Scientist: What are we working with?

Colleague: The target is a bacterial RelE/StbE-family toxin, the mRNA interferase half of a type II toxin-antitoxin system, possibly one domain of a longer protein.
Target sequence: MSYQYKPTKKFWAQFRALPAAQQASTRAKLRIFKVDPFDQRLRTHKIHHLSAIFKRTVHAVVIEGDLRAAFFIEGDTVVSFAIGTHDIYKR
The binder is a nanobody of 117 residues, numbered sequentially along the chain.
Starting binder sequence: QVQLVESGGGLVQAGGSLRLSCAASGITFSTYNMAWYRQDPGKQRALVARIFPSGGTIYDDSVKGRFTISRDNAKNTVHLQMNSLKPEDTAVYYCNAGSLLRSVRYWGQGTQVTVSS

The two are predicted to dock like this:
């Protein structure tokens, strides 16, 4: 079809559980992310462990401090599936 | 208004190369992701390659290693270098500009690529 962003239910649940300040920071980074998920300000990097598990390239973007969001791109769809501190690196 | 104008299509023998170009006007080019799609008769347009403002890229698996997408933000152009062409690559190719932030998508008129055996 065309390029789209489809965050998962898990991502939204985790986002809603964040403190309000972290939600605001996440929204600010999502504006950058929607333009370019590889923008240097996002410090996007591959998560090698999850990439091997999912058998697809899994990336993290830095929201602030140790808060990260994980995503992959499948065809024409960008899927963010987790947000959090240390837990996004766990299966 | 917004225009995306493709060029560089044509007839080529299998194993040959073509370079598609797309000139964009009426947008702030450096802030759009740019893409090439292909369309077969009776089917929806399918992504071939996408390039983000940072230079990050996505390729369909069928073209990895053969096609290279690139962009020139100073000239407002995006290109698709198509090498090792196969008859299966025959299609109409469309330039696409998109922004999820702006909730917009723009399409060119398309250019025919025909690969003969």

Scientist: Where does the nanobody sit?

Colleague: On a patch built from the target's first residues (M1 to Y5), the helix residues R31, K34 and V35, the loop from D36 to D39, and I73, G75 and D76. In the starting model, binder R50 pairs with target D76, F52 lies over Y3 and the D36–F38 loop, S54 hydrogen-bonds to D36, L100 and L101 cover the helix side, and R105 reaches S2. Nothing here was tested at the bench: the structures are computed, and each effect is called from a structure prediction model's own score for the interface.

Scientist: Take S54→A in CDR2 with R105→K in CDR3. True or false: this design is predicted to bind less tightly than the template?

Colleague: True; it is predicted to bind far less tightly, so the template stays. A54 keeps its backbone hydrogen bond to target D36 but loses the one from the serine side chain. K105 gains a salt bridge with D76 and touches M1 and S2, yet that doesn't rescue the pair. Alanine's lack of a polar group may contribute, but the two effects can't be separated.

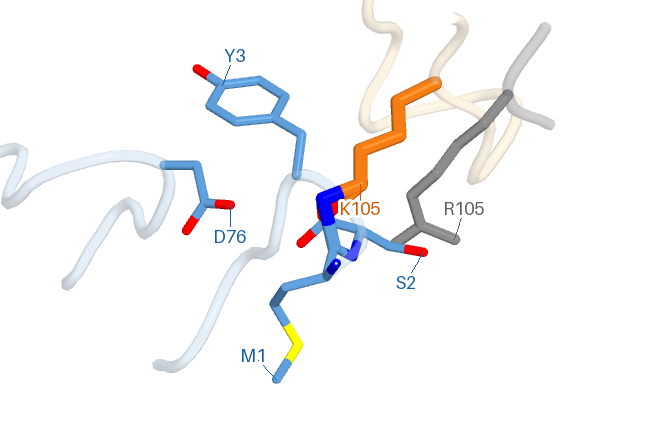
R105→K, with the old side chain in gray, the new one in orange and target residues M1, S2, Y3 and D76 in blue. The close-ups each come from a single predicted structure, whose polar contacts are dashed; only those that persist from model to model count as bonds in the text.

Scientist: F52→W in CDR2 with S103→G in CDR3. Stronger or weaker?

Colleague: Stronger, by prediction, and both substitutions enter the template. F52 already covers target Y3, D36, P37 and F38. W52 keeps all of those, adds I73, and hydrogen-bonds to Y3. A larger aromatic ring with a polar NH plausibly suits this mostly greasy surface. Position 103 has no steady contact before or after, so its share is unknown.

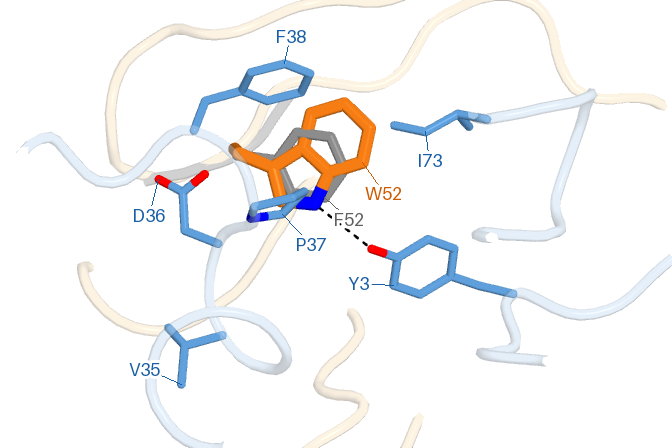
F52→W beside target residues Y3, V35, D36, P37, F38 and I73.

Scientist: L100→M, in CDR3. Better, worse or a tie?

Colleague: Worse, as predicted; the template keeps L100. The contacts don't explain it: M100 still touches target Y3, Q4, Y5 and K34, and even adds V78. Perhaps methionine's more flexible chain is a poorer fit than leucine's compact one, but that is a guess.

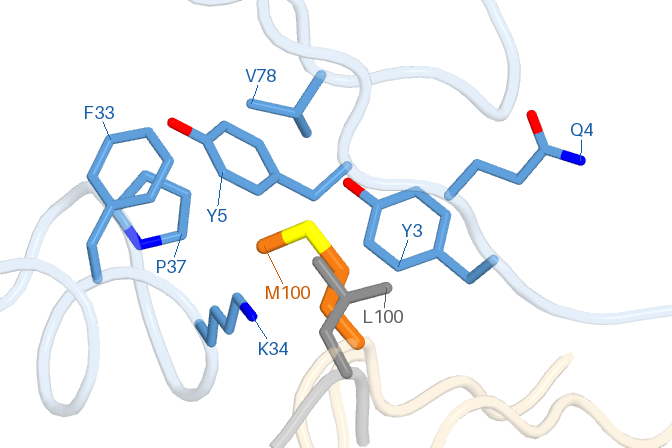
L100→M beside target residues Y3, Q4, Y5, F33, K34, P37 and V78.

Scientist: N33→M in CDR1 together with P53→F in CDR2. Does the pair weaken the interaction?

Colleague: Yes, the model expects it to weaken, and the template is unchanged. M33 stays against target Y3, as N33 does, while F53 only grazes D36, where P53 sits snugly. A greasy ring has little to gain from an acidic side chain, which may be part of the problem. R50 and L100 each pick up a contact elsewhere, without rescuing the design.

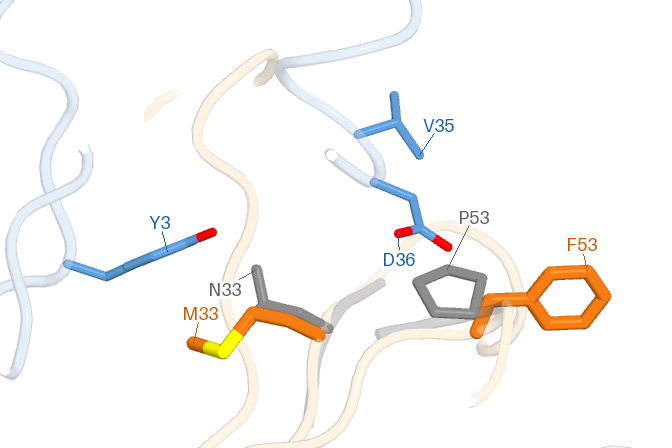
N33→M and P53→F beside target residues Y3, V35 and D36.

Scientist: N33→T in CDR1 with S54→A in CDR2. True or false: predicted to bind less tightly than the template?

Colleague: True; the prediction is weaker binding, and neither substitution is kept. T33 still rests on target Y3. In the current template, S54's side chain hydrogen-bonds to D36 and to the backbone of F38, and also touches F38. A54 retains only the backbone hydrogen bond to D36. Losing that polar side chain is a plausible cause, though N33→T could contribute.

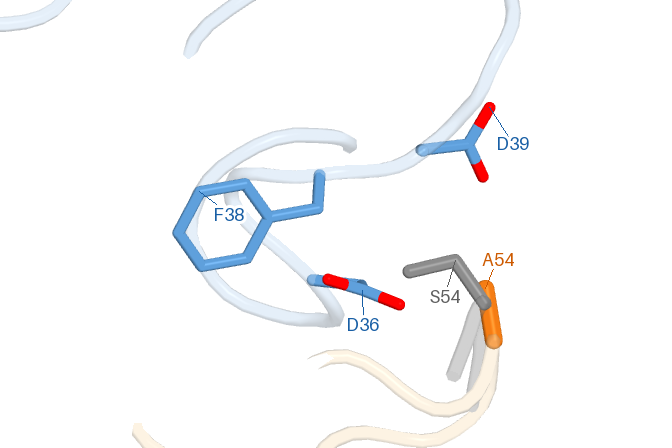
S54→A beside target residues D36, F38 and D39.

Scientist: N33→Y in CDR1 and R50→Q in CDR2. Stronger or weaker?

Colleague: Much weaker, by prediction, so the template stands. Y33 swaps its contact with target Y3 for a hydrogen bond to Q4. Q50 is neutral, so the salt bridge R50 makes with D76 is gone, and only glancing contacts remain. Y37 also loses D76, and W52 loses its hydrogen bond to Y3. The missing charge is a likely factor, but the pair was only modelled together.

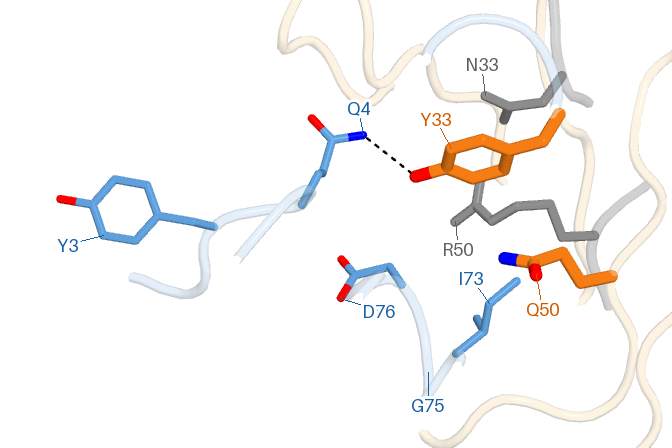
N33→Y and R50→Q beside target residues Y3, Q4, I73, G75 and D76.

Scientist: T31→I, in CDR1. Better, worse or a tie?

Colleague: A tie, as predicted, and the template keeps T31. Either side chain only brushes target V35, so this position probably sits too far out to matter much.

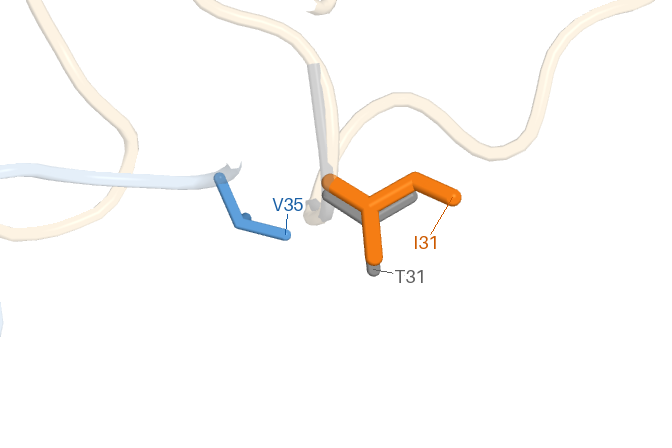
T31→I beside target residue V35.

Scientist: L101→R, in CDR3. Does it weaken the interaction?

Colleague: Yes, it is predicted to weaken it, and L101 stays. The leucine lies against target R31 and V35; R101 lies against K34 and V35 instead. Placing a positive charge near two basic target residues is probably unfavorable. R105 gains a hydrogen bond to the backbone of M1, which doesn't make up for it.

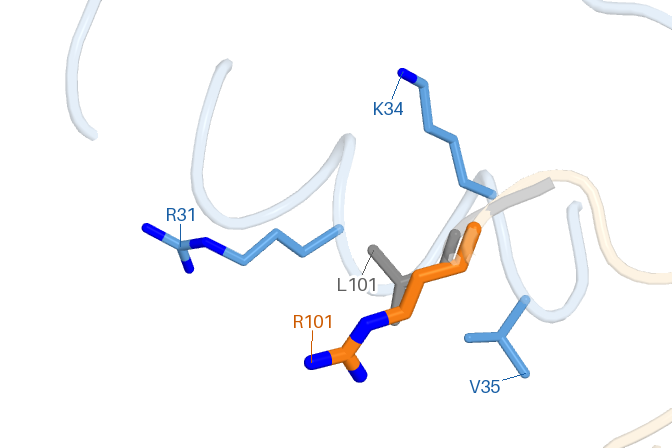
L101→R beside target residues R31, K34 and V35.

Scientist: R105→E, in CDR3. True or false: predicted to bind less tightly than the template?

Colleague: False; it is predicted to bind more tightly, and E105 joins the template. R105 was merely resting against target S2. E105 touches M1 and S2 and hydrogen-bonds to both the side chain and the backbone of S2, while Y37 now reaches S2 as well. An acid that can accept hydrogen bonds seems to suit this polar spot. As a single substitution, it earns the credit by itself.

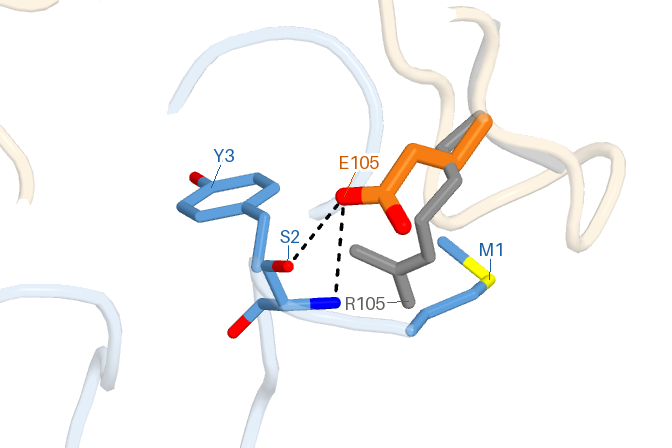
R105→E beside target residues M1, S2 and Y3.

Scientist: R50→F with S54→T, both in CDR2. Stronger or weaker?

Colleague: Much weaker, by prediction; the template is kept. The model doesn't settle on a placement for this design, so there are no new contacts to interpret. What is at stake is R50's salt bridge with target D76 and S54's hydrogen bonds to D36 and F38. Phenylalanine can't replace the charge, a likely part of the loss, but threonine's share is unclear.

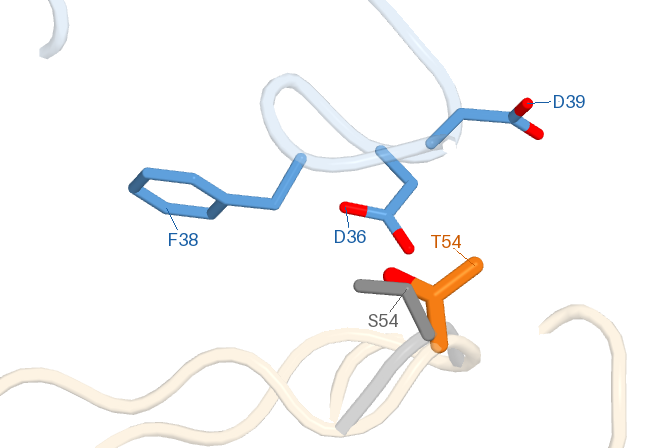
S54→T, with the variant laid onto the earlier design's pose, beside target residues D36, F38 and D39.

Scientist: N33→L in CDR1 and L101→W in CDR3. Better, worse or a tie?

Colleague: Worse, as predicted, and neither is carried forward. Both new side chains keep their predecessors' main contacts, L33 with target Y3 and W101 with V35. The losses are nearby: Y37 leaves S2 and L100 leaves K34. Tryptophan's bulk may be shifting its neighbors, though the pair hides which change is responsible.

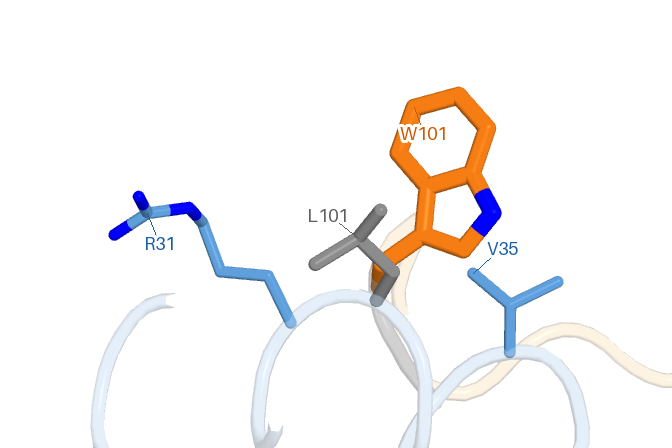
L101→W beside target residues R31 and V35.

Scientist: S54→Y in CDR2 and L101→F in CDR3. Does the pair weaken the interaction?

Colleague: Yes, the predicted weakening is large, and the template remains. Again the model finds no dependable placement. S54 had been bonded to target D36 and F38, and L101 had rested on V35. Tyrosine is far larger than serine, so crowding is a reasonable suspicion, but nothing here separates the two.

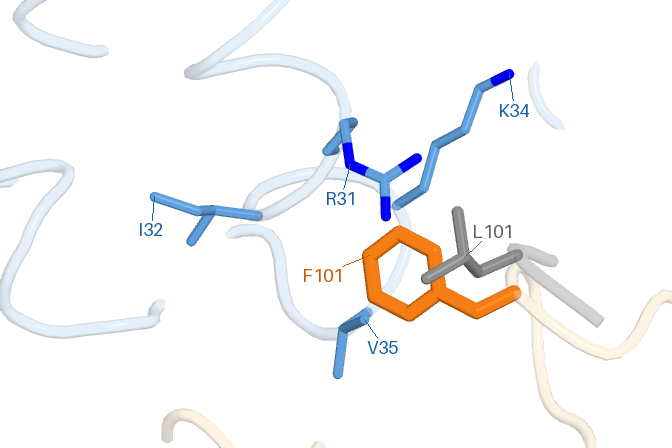
L101→F, with the variant laid onto the earlier design's pose, beside target residues R31, I32, K34 and V35.

Scientist: R50→L and P53→R, both in CDR2. True or false: predicted to bind less tightly than the template?

Colleague: True; far less tightly, according to the prediction, so both originals stay. This pose is unreliable too. L50 can't form the salt bridge with target D76, which probably hurts. R53 puts a positive charge near D36, which sounds attractive, but no benefit shows in this pair.

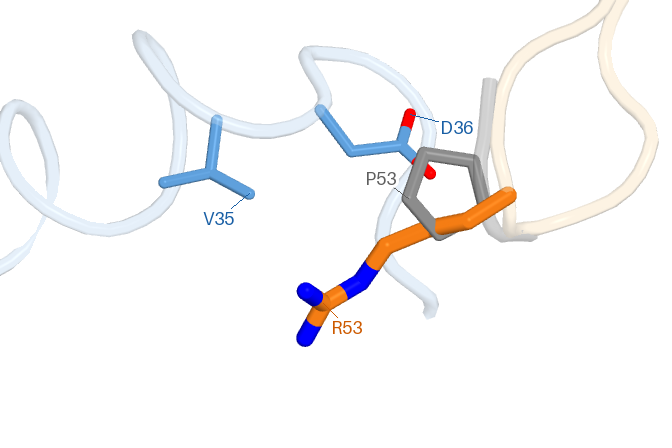
P53→R beside target residues V35 and D36.

Scientist: P53→T with S54→V, neighbors in CDR2. Stronger or weaker?

Colleague: Much weaker, by prediction, and the template holds. With no trustworthy pose, only the starting contacts can guide us: P53 against target D36, and S54 bonded to D36 and F38. Valine has no polar group to renew the serine side chain's bonds, a plausible cause, with P53→T as a possible accomplice.

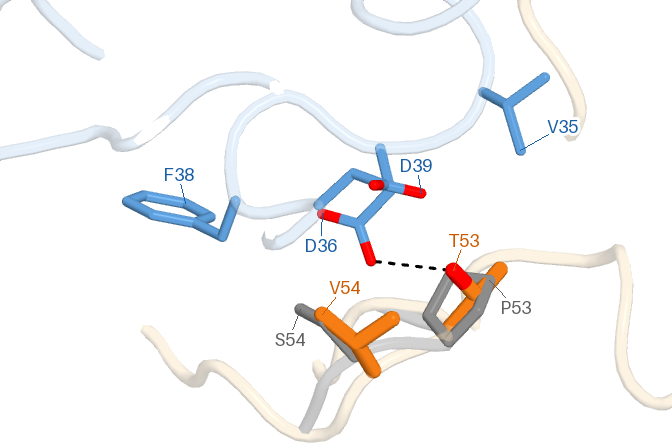
P53→T and S54→V beside target residues V35, D36, F38 and D39.

Scientist: R50→T alone, in CDR2. Better, worse or a tie?

Colleague: Worse, as predicted; R50 stays. The arginine touches target Y3 and pairs with D76, whereas T50 has no steady contact at all. Threonine is short and uncharged, which likely accounts for it. With no partner substitution, this loss belongs to position 50.

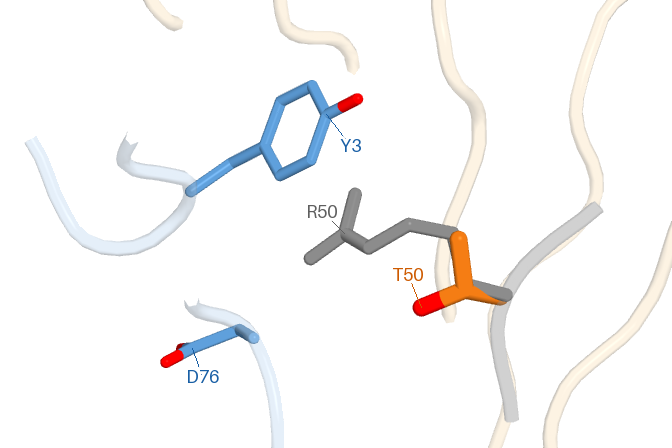
R50→T beside target residues Y3 and D76.

Scientist: G56→A in CDR2 with S99→N in CDR3. Does the pair weaken the interaction?

Colleague: No, the interaction is predicted to tighten, and both substitutions enter the template. G56 only grazed target F38; A56 rests firmly on it, and S54 now touches F38 too, though it gives up its hydrogen bond to that residue's backbone. I58 lets go of I73. N99 makes only light contact with M1 and V35. The added methyl group against an aromatic ring may help, but the credit is shared.

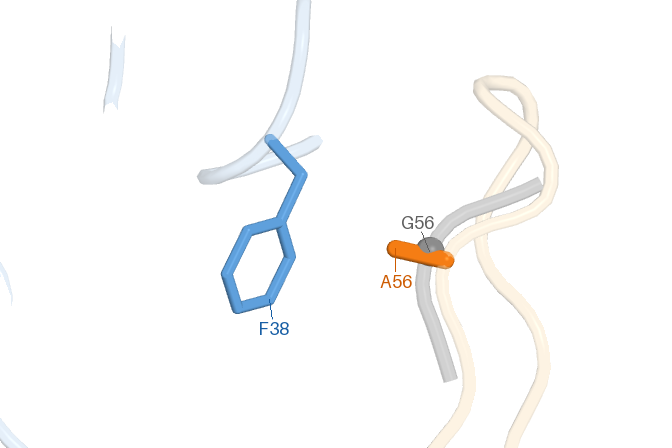
G56→A beside target residue F38.

Scientist: L100→M with V104→P, both in CDR3. True or false: predicted to bind less tightly than the template?

Colleague: True; it is predicted to bind less tightly, and neither is kept. M100 holds every contact L100 had, adds target F33 and V78, and gains a backbone hydrogen bond with K34. P104 loses a faint touch on M1, and L47 loses D76. Those contacts don't account for the drop.

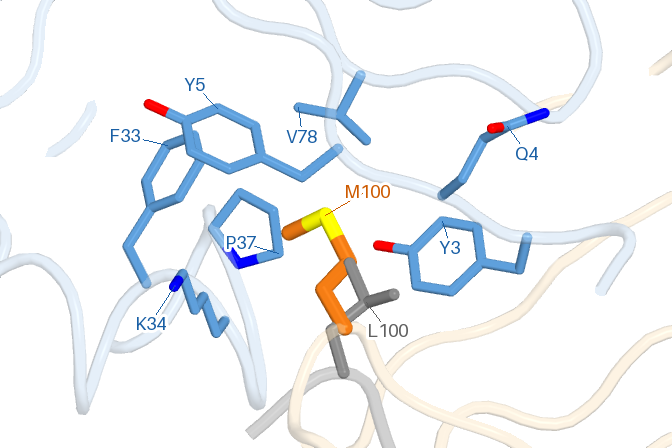
L100→M beside target residues Y3, Q4, Y5, F33, K34, P37 and V78.

Scientist: Which design ends up on top?

Colleague: The template with F52→W, S103→G, R105→E, G56→A and S99→N, predicted to be far better than the start, with a confidently modelled interface.
Final binder sequence: QVQLVESGGGLVQAGGSLRLSCAASGITFSTYNMAWYRQDPGKQRALVARIWPSGATIYDDSVKGRFTISRDNAKNTVHLQMNSLKPEDTAVYYCNAGNLLRGVEYWGQGTQVTVSS

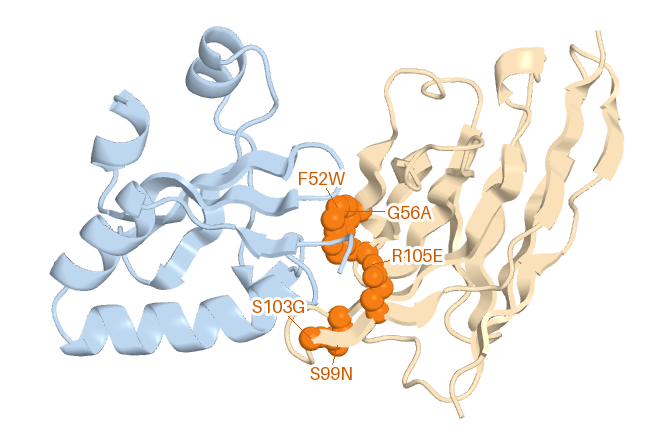
The whole final complex, target in pale blue and binder in pale orange, with the side chains that differ from the start as orange spheres.

Scientist: So what does this target want from a binder?

Colleague: The predictions favor a broad aromatic at 52, where tryptophan covers target Y3, I73 and the D36–F38 loop. They favor an acid at 105 to bond with S2. At 50 they favor arginine: T alone is worse, and Q, F and L all fail in pairs. Its salt bridge with D76 is absent from the final model, though, where R50 only touches Y3, so the charge may not be the whole story.

Scientist: And the rest of the surface?

Colleague: Keep a small polar serine at 54, facing D36 and F38; A, T, Y and V all sit in losing pairs. A small alanine at 56 looks useful against F38, with the doubt that it arrived alongside S99→N. Keep leucine at 100, since methionine loses both times, once alone. Keep leucine at 101 as well: avoid a positive charge beside R31 and K34, and be wary of larger aromatics, which were modelled only in pairs. N33 and P53 are best left alone, on weaker evidence, because their replacements were never isolated. Position 31 seems free to vary, at least between threonine and isoleucine. And don't simply count contacts: L100→M gains some and is still predicted to be worse.